Biochemist: The target is the phage gp6-like head-tail connector protein from Mesorhizobium.

Target sequence: MKSLLTITTPATDLTLLTLDEMRAATNVTGNGQDATLRSMERRVAAAIMSECGIAIGAGSPPTLHRETVTQTFRQDFGFYDFPDALILARRHDVEIASLVEDTETVVDTDYLVDPESGLVSRLRIDQPTVWIARKIVVTYAAGFATIPEDLKQAATDFMRLLWFERKRDPSLKSEVVLIPDVRRVEQTYWVGSVPGQSTEGPVPDVVAGQLTRFRNTMGA

Starting minibinder: SGEDEAEEIKEYHRHAFDELIDRIKRRNDDADGDIEPDDPENRRLAKMIAAVFDRYLRDDPEALALLREFAGHPKYVGPETRERLEEVLA

The two are predicted to dock like this:
Amino acid sequence: MKSLLTITTPATDLTLLTLDEMRAATNVTGNGQDATLRSMERRVAAAIMSECGIAIGAGSPPTLHRETVTQTFRQDFGFYDFPDALILARRHDVEIASLVEDTETVVDTDYLVDPESGLVSRLRIDQPTVWIARKIVVTYAAGFATIPEDLKQAATDFMRLLWFERKRDPSLKSEVVLIPDVRRVEQTYWVGSVPGQSTEGPVPDVVAGQLTRFRNTMGA
Amino acid sequence: SGEDEAEEIKEYHRHAFDELIDRIKRRNDDADGDIEPDDPENRRLAKMIAAVFDRYLRDDPEALALLREFAGHPKYVGPETRERLEEVLA
């Protein structure tokens, strides 16, 4: 079945870090860099959402913040695929508000939701069955009411990398000190030169590795 | 109107029921004996047929007769699939 996602109640704050957390990530004191920090965090958050493949709905940018959404599943006449499970496009802490199979409201005892994967199974008399409809409308909340600490850590690390890349003087050469190599460690740059780094993704590999559980890896 | 929508939904599911039965028949006829009656895809299709009948077509005597005839056909329906279909026919 094909589906369409509409954002019913969008999140009001799309940032992953508070301003204090942005300052801590970059070792900035005072308020003098606040506009720069906010601009950089918007870029970080957008890149992380893109890396995670967060589903895009009409009228709002993708986010892992908690939103209420409506997902409408349809299939045309002559196309009869009745799946064992619906795959919700937005995931994490899913709470279904309503589910309508054609014209009939499906009571909460007649489906089972996995809140993290967004898989919704159909039940009949406590036994698994298939979804049987031309149209299914699911209204649900999904996403994080509080941004989890591992997601904040990914955003912090990315923001730190961007901030110190911005401050690096491109006219200065890094110097390798063979005995003791402390300066070399401190001047290792993120520019796609880290071994195993993906230069084609929206985020550095070290950040990408922290995002595994947030990825939208099942079909939508 | 709500009555017109209900009629369209029932017609949709009657057509789905007939088409799903015909898909199993075509698959097995085209395979010329190379597909066992309890082939995994045929079991999946039969699960759909049973679910559509149980929810939308119990009051349709033509659909009931078709399902009984289909469930009893050894060319298209193996023992596991027959058991599932007979559960909804009971």
């Amino acid at each position: 079945m094909k589906s369409l996602l509409t954002i019913t109640t969008p999140a009001t704050d799309l940032t992953l870090l508070t301003l204090d957390e942005m300052r801590a990530a970059t070792n900035v004191t005072g308020n003098g860099q606040d506009a720069t920090l906010r601009s950089m965090e918007r870029r970080v958050a957008a890149a992380i959402m893109s890396e995670c493949g967060i589903a895009i709905g009409a009228g709002s940018p993708p986010t892992l913040h908690r939103e209420t959404v409506t997902q409408t599943f349809r299939q045309d006449f002559g196309f009869y695929d009745f799946p064992d499970a619906l795959i919700l496009a937005r995931r994490h802490d899913v709470e279904i508000a309503s589910l309508v199979e054609d014209t009939e409201t499906v009571v909460d005892t007649d489906y089972l939701v996995d809140p993290e994967s967004g898989l919704v199974s159909r039940l009949r008399i406590d036994q698994p069955t298939v979804w049987i409809a031309r149209k299914i409308v699911v209204t649900y909340a999904a996403g994080f009411a509080t941004i989890p600490e591992d997601l904040k850590q990914a955003a912090t690390d990315f923001m730190r990398l961007l901030w110190f890349e911005r401050k690096r003087d491109p006219s200065l050469k890094s110097e390798v000190v063979l005995i003791p190599d402390v300066r070399r460690v401190e001047q290792t740059y993120w520019v796609g030169s880290v071994p195993g780094q993906s230069t084609e993704g929206p985020v550095p590999d070290v950040v990408a590795g922290q995002l595994t559980r947030f990825r939208n890896t099942m079909g939508a | 109107s709500g009555e017109d929508e209900a009629e369209e939904i029932k017609e949709y599911h009657r057509h789905a029921f007939d088409e799903l039965i015909d898909r199993i028949k075509r698959r097995n006829d085209d395979a010329d004996g190379d597909i066992e009656p309890d082939d995994p895809e045929n079991r999946r299709l039969a699960k759909m047929i049973a679910a559509v009948f149980d929810r939308y077509l119990r009051d349709d005597p033509e659909a009931l007769a078709l399902l009984r005839e289909f469930a009893g056909h050894p060319k298209y329906v193996g023992p596991e699939t027959r058991e599932r279909l007979e559960e909804v026919l009971a």

Structural biologist: Every structure and outcome here is computed, so "better" and "worse" refer to predictions rather than measured affinities.

Biochemist: The first step changes the binder's tyrosine 12 to glutamine and lysine 47 to histidine. Tyr12, in helix 1, lies against the target's Phe77, Tyr80, Phe82 and Arg134. Lys47, in helix 2, forms a salt bridge with target Asp84 and touches Val130. Is this likely to strengthen binding?

Structural biologist: No, it probably weakens it. Gln12 hydrogen-bonds to target Arg134 but leaves the aromatic cluster, and His47 trades the salt bridge for a hydrogen bond to target Thr129. Either loss could be responsible.

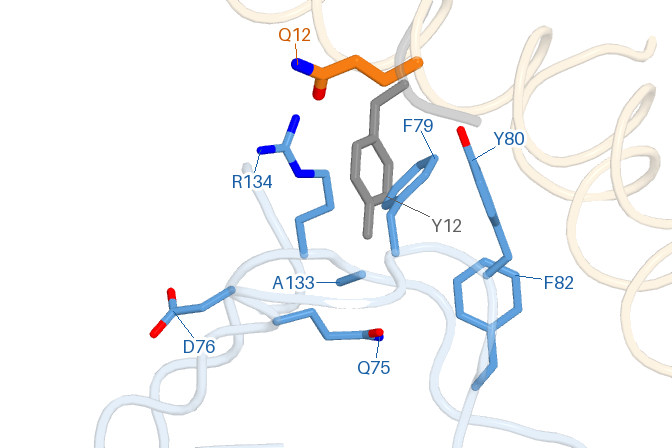
Tyrosine 12 to glutamine near target Tyr80, Phe82 and Arg134, with the old side chain gray, the new one orange and target residues blue. Throughout, dashed lines are the polar contacts of just the one model drawn; the text counts only contacts that most of the models share.

Biochemist: The binder's His15, in helix 1, packs against target Tyr80 and hydrogen-bonds to it. Up, down or flat: predicted binding after histidine 15 to aspartate?

Structural biologist: Up, and this becomes the baseline. Asp15 only grazes Tyr80, so the contacts don't explain the gain.

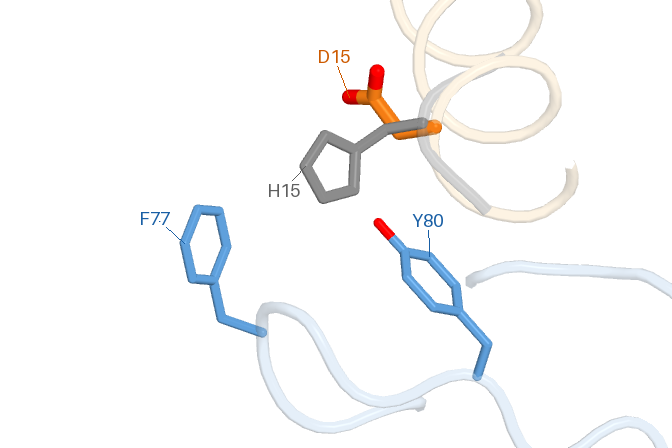
Histidine 15 to aspartate, with target Phe77 and Tyr80.

Biochemist: Next come serine 1 to glycine and arginine 23 to lysine. The binder's Ser1 has no lasting target contact, while its Arg23, in helix 1, brushes target Gly78 and Tyr80. How does modelled binding move?

Structural biologist: Down. Neither new residue holds a contact. Arginine's longer reach may help, but so faint a contact is thin evidence.

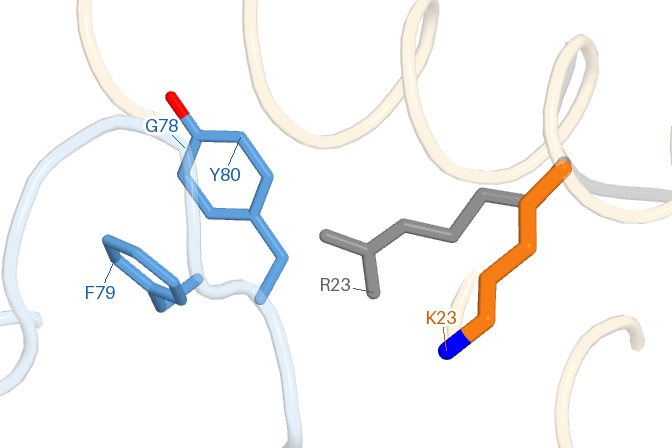
Arginine 23 to lysine, with target Gly78, Phe79 and Tyr80.

Biochemist: Give me a call on glutamate 5 to glutamine, leucine 20 to lysine and arginine 55 to glutamate. In helix 1, Glu5 touches target Thr103 and Leu20 touches Phe82. In helix 2, Arg55 pairs with target Glu101, close to the like charges of Arg122 and Arg124.

Structural biologist: Cut; predicted binding is far worse. Gln5 hardly reaches Thr103, Glu55 pairs with Arg124 instead, and Lys20 hydrogen-bonds to the target's Tyr80 backbone. Placing lysine's charge against Phe82 may be costly, though the three mutations can't be separated.

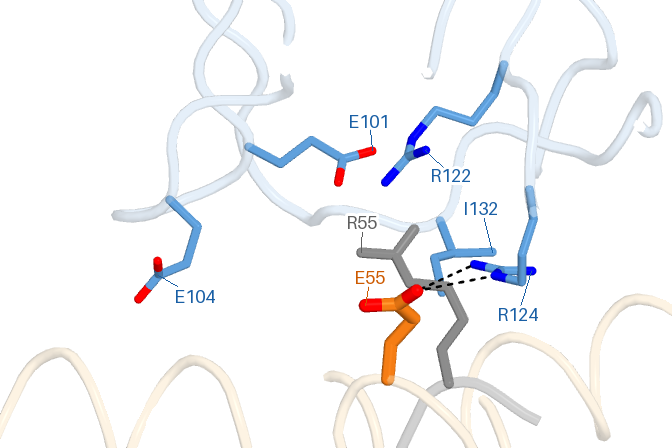
Arginine 55 to glutamate, with target Glu101, Arg122 and Arg124.

Biochemist: Is binding predicted to improve with aspartate 15 to histidine, lysine 25 to leucine and glycine 33 to aspartate? Asp15 skims target Tyr80; Lys25 in helix 1 and Gly33 in a loop have no stable target contacts.

Structural biologist: No, it worsens. His15 packs against target Phe77 and Tyr80, and the other two still make no contact. That agrees with the earlier preference for aspartate, without isolating it.

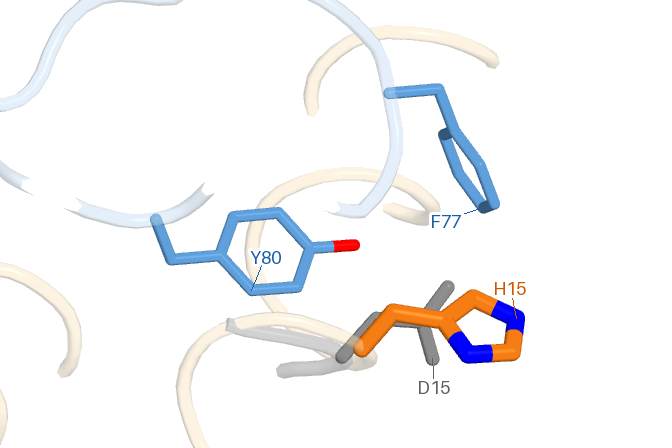
Aspartate 15 to histidine, with target Phe77 and Tyr80.

Biochemist: Are glutamate 8 to glycine and lysine 47 to methionine likely to strengthen binding? Glu8, in helix 1, forms a salt bridge with target Arg134, as Lys47 does with Asp84.

Structural biologist: No, they probably weaken it. Both bridges go, and Met47 finds no lasting partner. Losing those charge pairs is a plausible cause, and glycine may also loosen the helix.

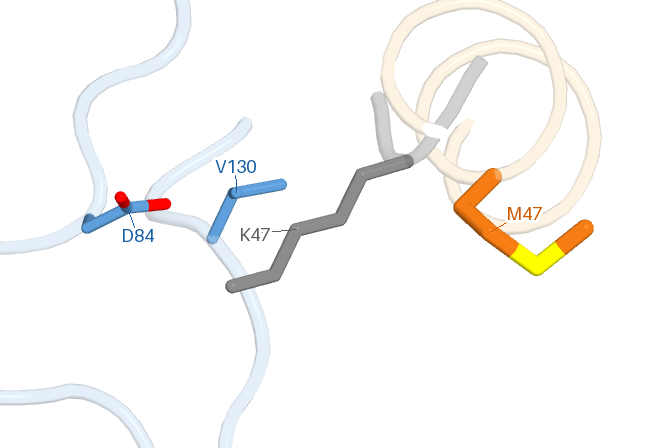
Lysine 47 to methionine, with target Asp84 and Val130.

Biochemist: At the same two bridges, take glutamate 8 to glutamine and lysine 47 to arginine, plus tyrosine 56 to phenylalanine, where helix 2 rests on target Ile132. Up, down or flat in the prediction?

Structural biologist: Flat, so the baseline stands. Arg47 preserves the Asp84 bridge and Phe56 still meets Ile132, while Gln8 nearly loses Arg134. This suggests the positive charge at 47 matters more than the negative one at 8.

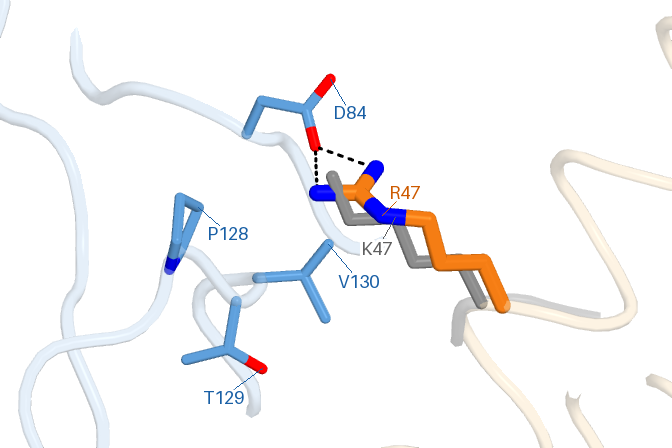
Lysine 47 to arginine, with target Asp84, Thr129 and Val130.

Biochemist: The binder's Ile9, in helix 1, contacts target Asp102 and Thr103, and its Ala51, in helix 2, contacts Ile132. How do isoleucine 9 to valine and alanine 51 to phenylalanine affect computed binding?

Structural biologist: It goes down. Val9 retains only Asp102. Phe51 adds target Arg124, but the binder's Tyr12 loses Phe82 and its Lys47 loses the salt bridge. The bulky ring may be pushing the binder into a different position.

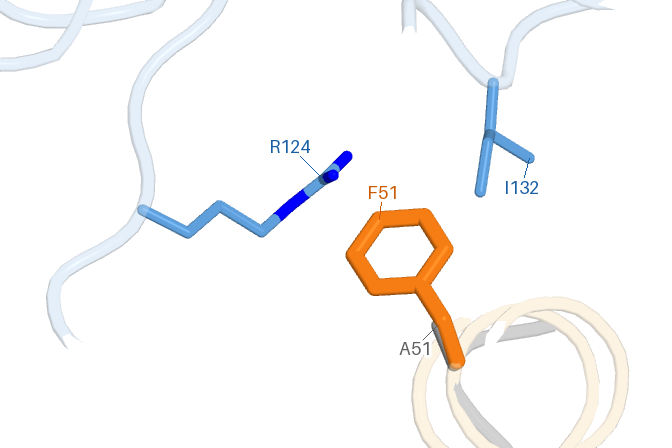
Alanine 51 to phenylalanine near target Arg124 and Ile132, with the old binder superimposed on the new pose.

Biochemist: Keep, cut or indifferent on methionine 48 to glutamine? Met48, in helix 2, leans on target Phe82.

Structural biologist: Indifferent; predicted binding is flat, and it isn't carried forward. Gln48 stays against Phe82 and hydrogen-bonds to its backbone and to target Asp81. Those bonds may only repay the cost of taking a polar group out of water.

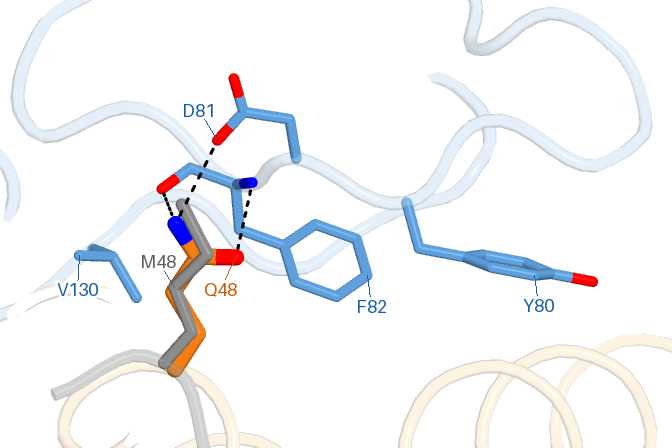
Methionine 48 to glutamine, with target Asp81 and Phe82.

Biochemist: In the baseline, Tyr12 sits against target Tyr80, Phe82 and Arg134. Does the modelled binder do better with tyrosine 12 to phenylalanine?

Structural biologist: No, about the same, so the baseline is unchanged. Phe12 keeps those neighbors and adds target Gln75, Asp76 and Phe77. The ring seems to do the work, with the hydroxyl dispensable.

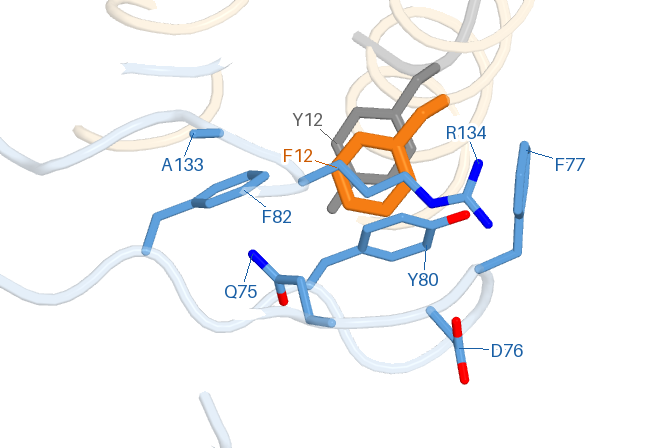
Tyrosine 12 to phenylalanine, with target Phe77, Tyr80, Phe82 and Arg134.

Biochemist: Is tyrosine 12 to arginine, in that same cluster, likely to strengthen binding when paired with alanine 51 to leucine, beside target Ile132?

Structural biologist: No, it probably weakens it greatly. No reliable bound arrangement emerges, so there are no contacts to read. Arg12 could be repelled by target Arg134, and Leu51 could crowd Ile132.

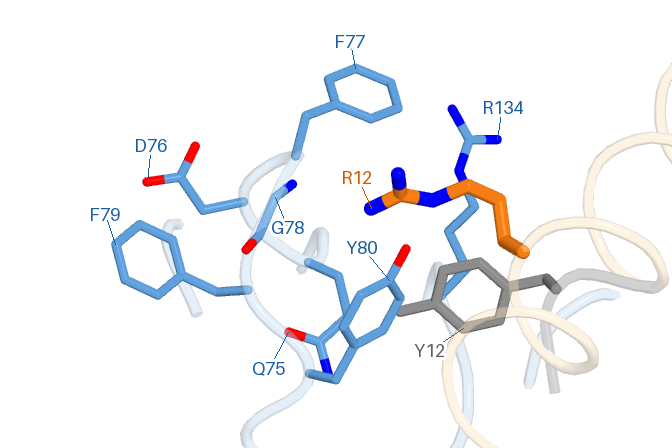
Tyrosine 12 to arginine, with target Phe77, Tyr80 and Arg134.

Biochemist: Now alanine 31 to glycine, a helix 1 site with no steady hold on the target, joins methionine 48 to glutamine, by target Phe82. Is predicted binding up, down or flat?

Structural biologist: Flat, and neither is kept. Gly31 makes no contact, and Gln48 repeats its hydrogen bonds. The binder's Glu8 loses its bridge to target Arg134, another hint that this pair is optional.

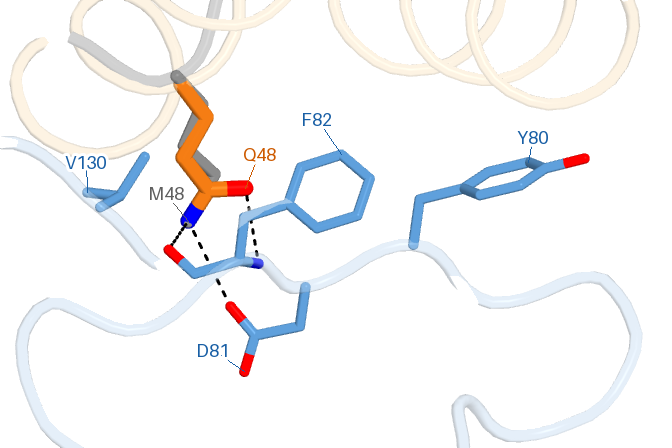
Methionine 48 to glutamine, with target Tyr80, Asp81 and Phe82.

Biochemist: In helix 2, Val52 touches target Phe82 and Ile132, and Tyr56 touches Ile132. Which way do valine 52 to leucine and tyrosine 56 to glutamine move modelled binding?

Structural biologist: Up, and both enter the baseline. Leu52 keeps both partners, while Gln56 hardly touches Ile132. The binder's Arg55 now packs against Ile132 and hydrogen-bonds to the target's Val130 backbone. Leucine may fill the hydrophobic gap better, or removing tyrosine may let Arg55 settle.

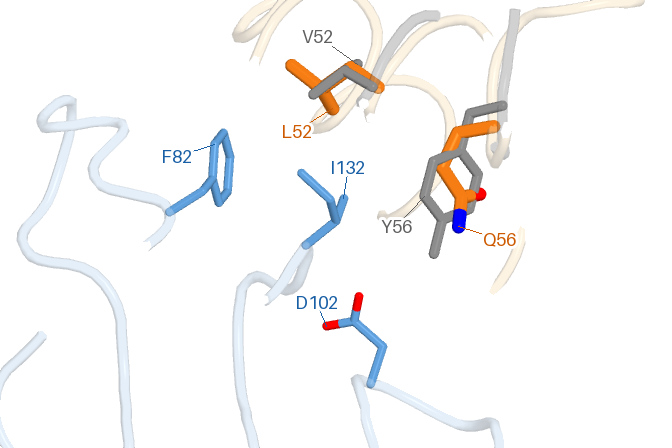
Valine 52 to leucine and tyrosine 56 to glutamine, with target Phe82 and Ile132.

Biochemist: What's your call on alanine 16 to histidine? Ala16, in helix 1, nestles against target Tyr80 and Phe82.

Structural biologist: Cut; predicted binding falls sharply. His16 touches both rings, but the binder's Tyr12 loses Tyr80, its Leu20 loses Phe82 and its Ala51 loses Ile132. The larger side chain seems to wedge the surfaces apart.

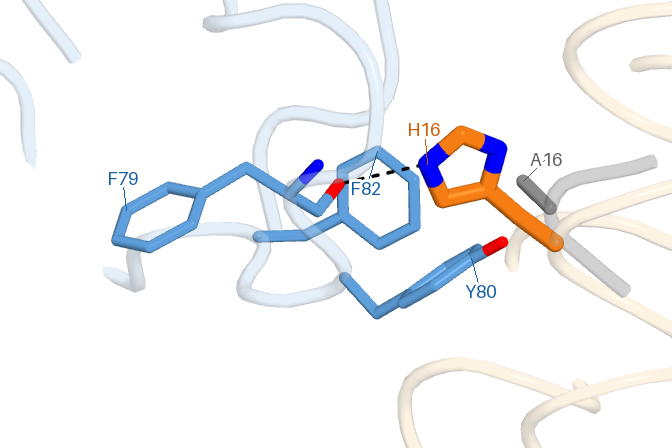
Alanine 16 to histidine, with target Phe79, Tyr80 and Phe82.

Biochemist: Is binding expected to be better with alanine 16 to valine, against those same two rings?

Structural biologist: No, far worse. Val16 meets both, yet the binder's Tyr12 and Leu20 come off Phe82, and its Ala51 off Ile132. Even a small hydrophobic branch appears too big, and valine also suits a helix less well.

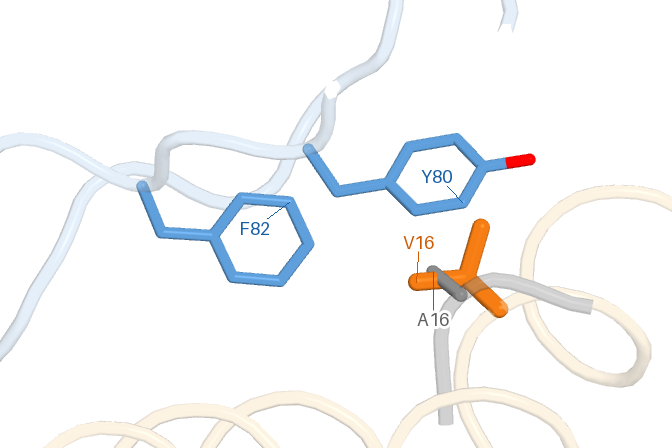
Alanine 16 to valine, with target Tyr80 and Phe82.

Biochemist: Are tyrosine 12 to phenylalanine, arginine 44 to histidine and methionine 48 to glutamine likely to strengthen binding together? Tyr12 contacts target Gln75, Tyr80, Phe82 and Arg134. In helix 2, Arg44 pairs with target Asp81, and Met48 touches Phe82 and Val130.

Structural biologist: Yes, likely, and all three join the baseline. Phe12 adds Phe77, Gln48 hydrogen-bonds to the Phe82 backbone, and His44 gives up the bridge, just brushing target Asp84. The binder's Arg23 gains hydrogen bonds to the backbone of target Gly78 and Phe79, perhaps steadying that loop. Phe12 and Gln48 are each neutral on an earlier baseline, but that doesn't establish His44 as the cause.

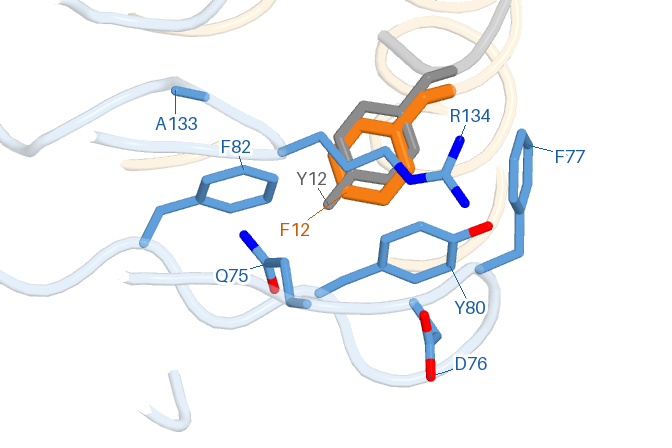
Tyrosine 12 to phenylalanine, with target Gln75, Phe77, Tyr80, Phe82 and Arg134.

Biochemist: Glu8 pairs with target Arg134, and Gln48 bonds to the target's Phe82 backbone. Up, down or flat: computed binding after glutamate 8 to lysine and glutamine 48 to glutamate?

Structural biologist: Down, by a lot. Both interactions vanish, as do the binder's Arg23 hydrogen bonds. Lys8 brings a positive charge near Arg134, while Glu48 lacks glutamine's hydrogen-bond donor and sits near the target's acidic Asp81. Either mismatch could contribute.

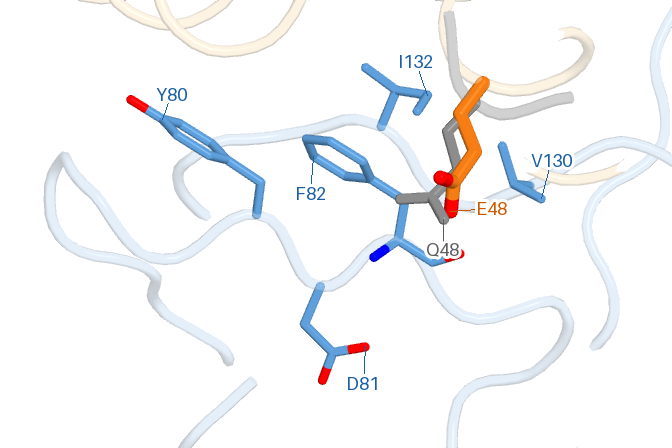
Glutamine 48 to glutamate, with target Asp81, Phe82 and Val130.

Biochemist: How do alanine 16 to leucine and lysine 47 to valine affect predicted binding? Ala16 faces target Tyr80 and Phe82; Lys47 pairs with target Asp84 and touches Thr129 and Val130.

Structural biologist: It drops steeply, and the complex can't be modelled with confidence. Crowding at 16 and losing the charge at 47 would both fit the earlier steps.

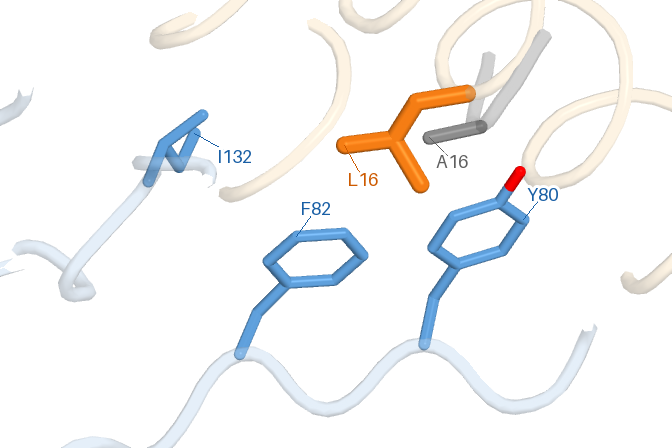
Alanine 16 to leucine, with target Tyr80, Phe82 and Ile132.

Biochemist: Which design comes out best overall?

Structural biologist: The baseline carrying Phe12, Asp15, His44, Gln48, Leu52 and Gln56. It is predicted to bind far better than the starting design, with a confidently modelled interface.

Final sequence: SGEDEAEEIKEFHRDAFDELIDRIKRRNDDADGDIEPDDPENRHLAKQIAALFDRQLRDDPEALALLREFAGHPKYVGPETRERLEEVLA

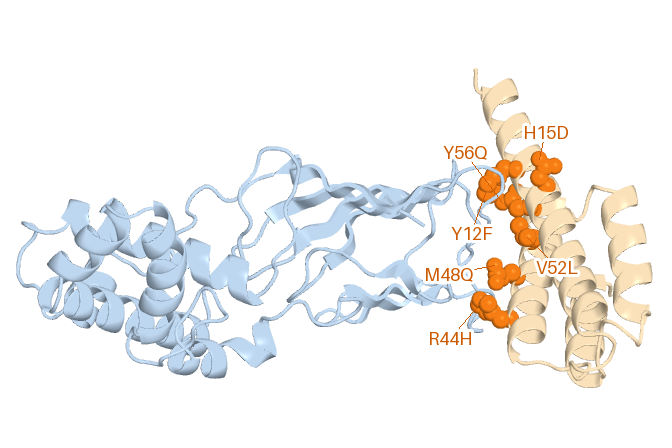
The final complex, with the target pale blue, the binder pale orange and side chains that differ from the start as orange spheres.

Biochemist: So what does this target want from a binder?

Structural biologist: The predictions favor a close fit around the target's Phe77, Tyr80, Phe82 and Ile132. On the binder, that means an aromatic ring at 12, alanine at 16, hydrophobic residues at 20 and 52, and probably a small one at 51.

Around that core, they favor a positive side chain at 47 for target Asp84, and aspartate over histidine at 15. The best design also has Arg23, Gln48 and Arg55 hydrogen-bonding to the target's backbone and Asp54 pairing with target Arg124, though methionine serves about as well at 48.

The clearest thing to avoid is extra bulk at 16. On the evidence of combined mutations, the predictions also disfavor charge at 12 or 20, large residues at 51, lysine at 8 and glutamate at 48. Extra contacts or hydrogen bonds do not by themselves improve predicted binding.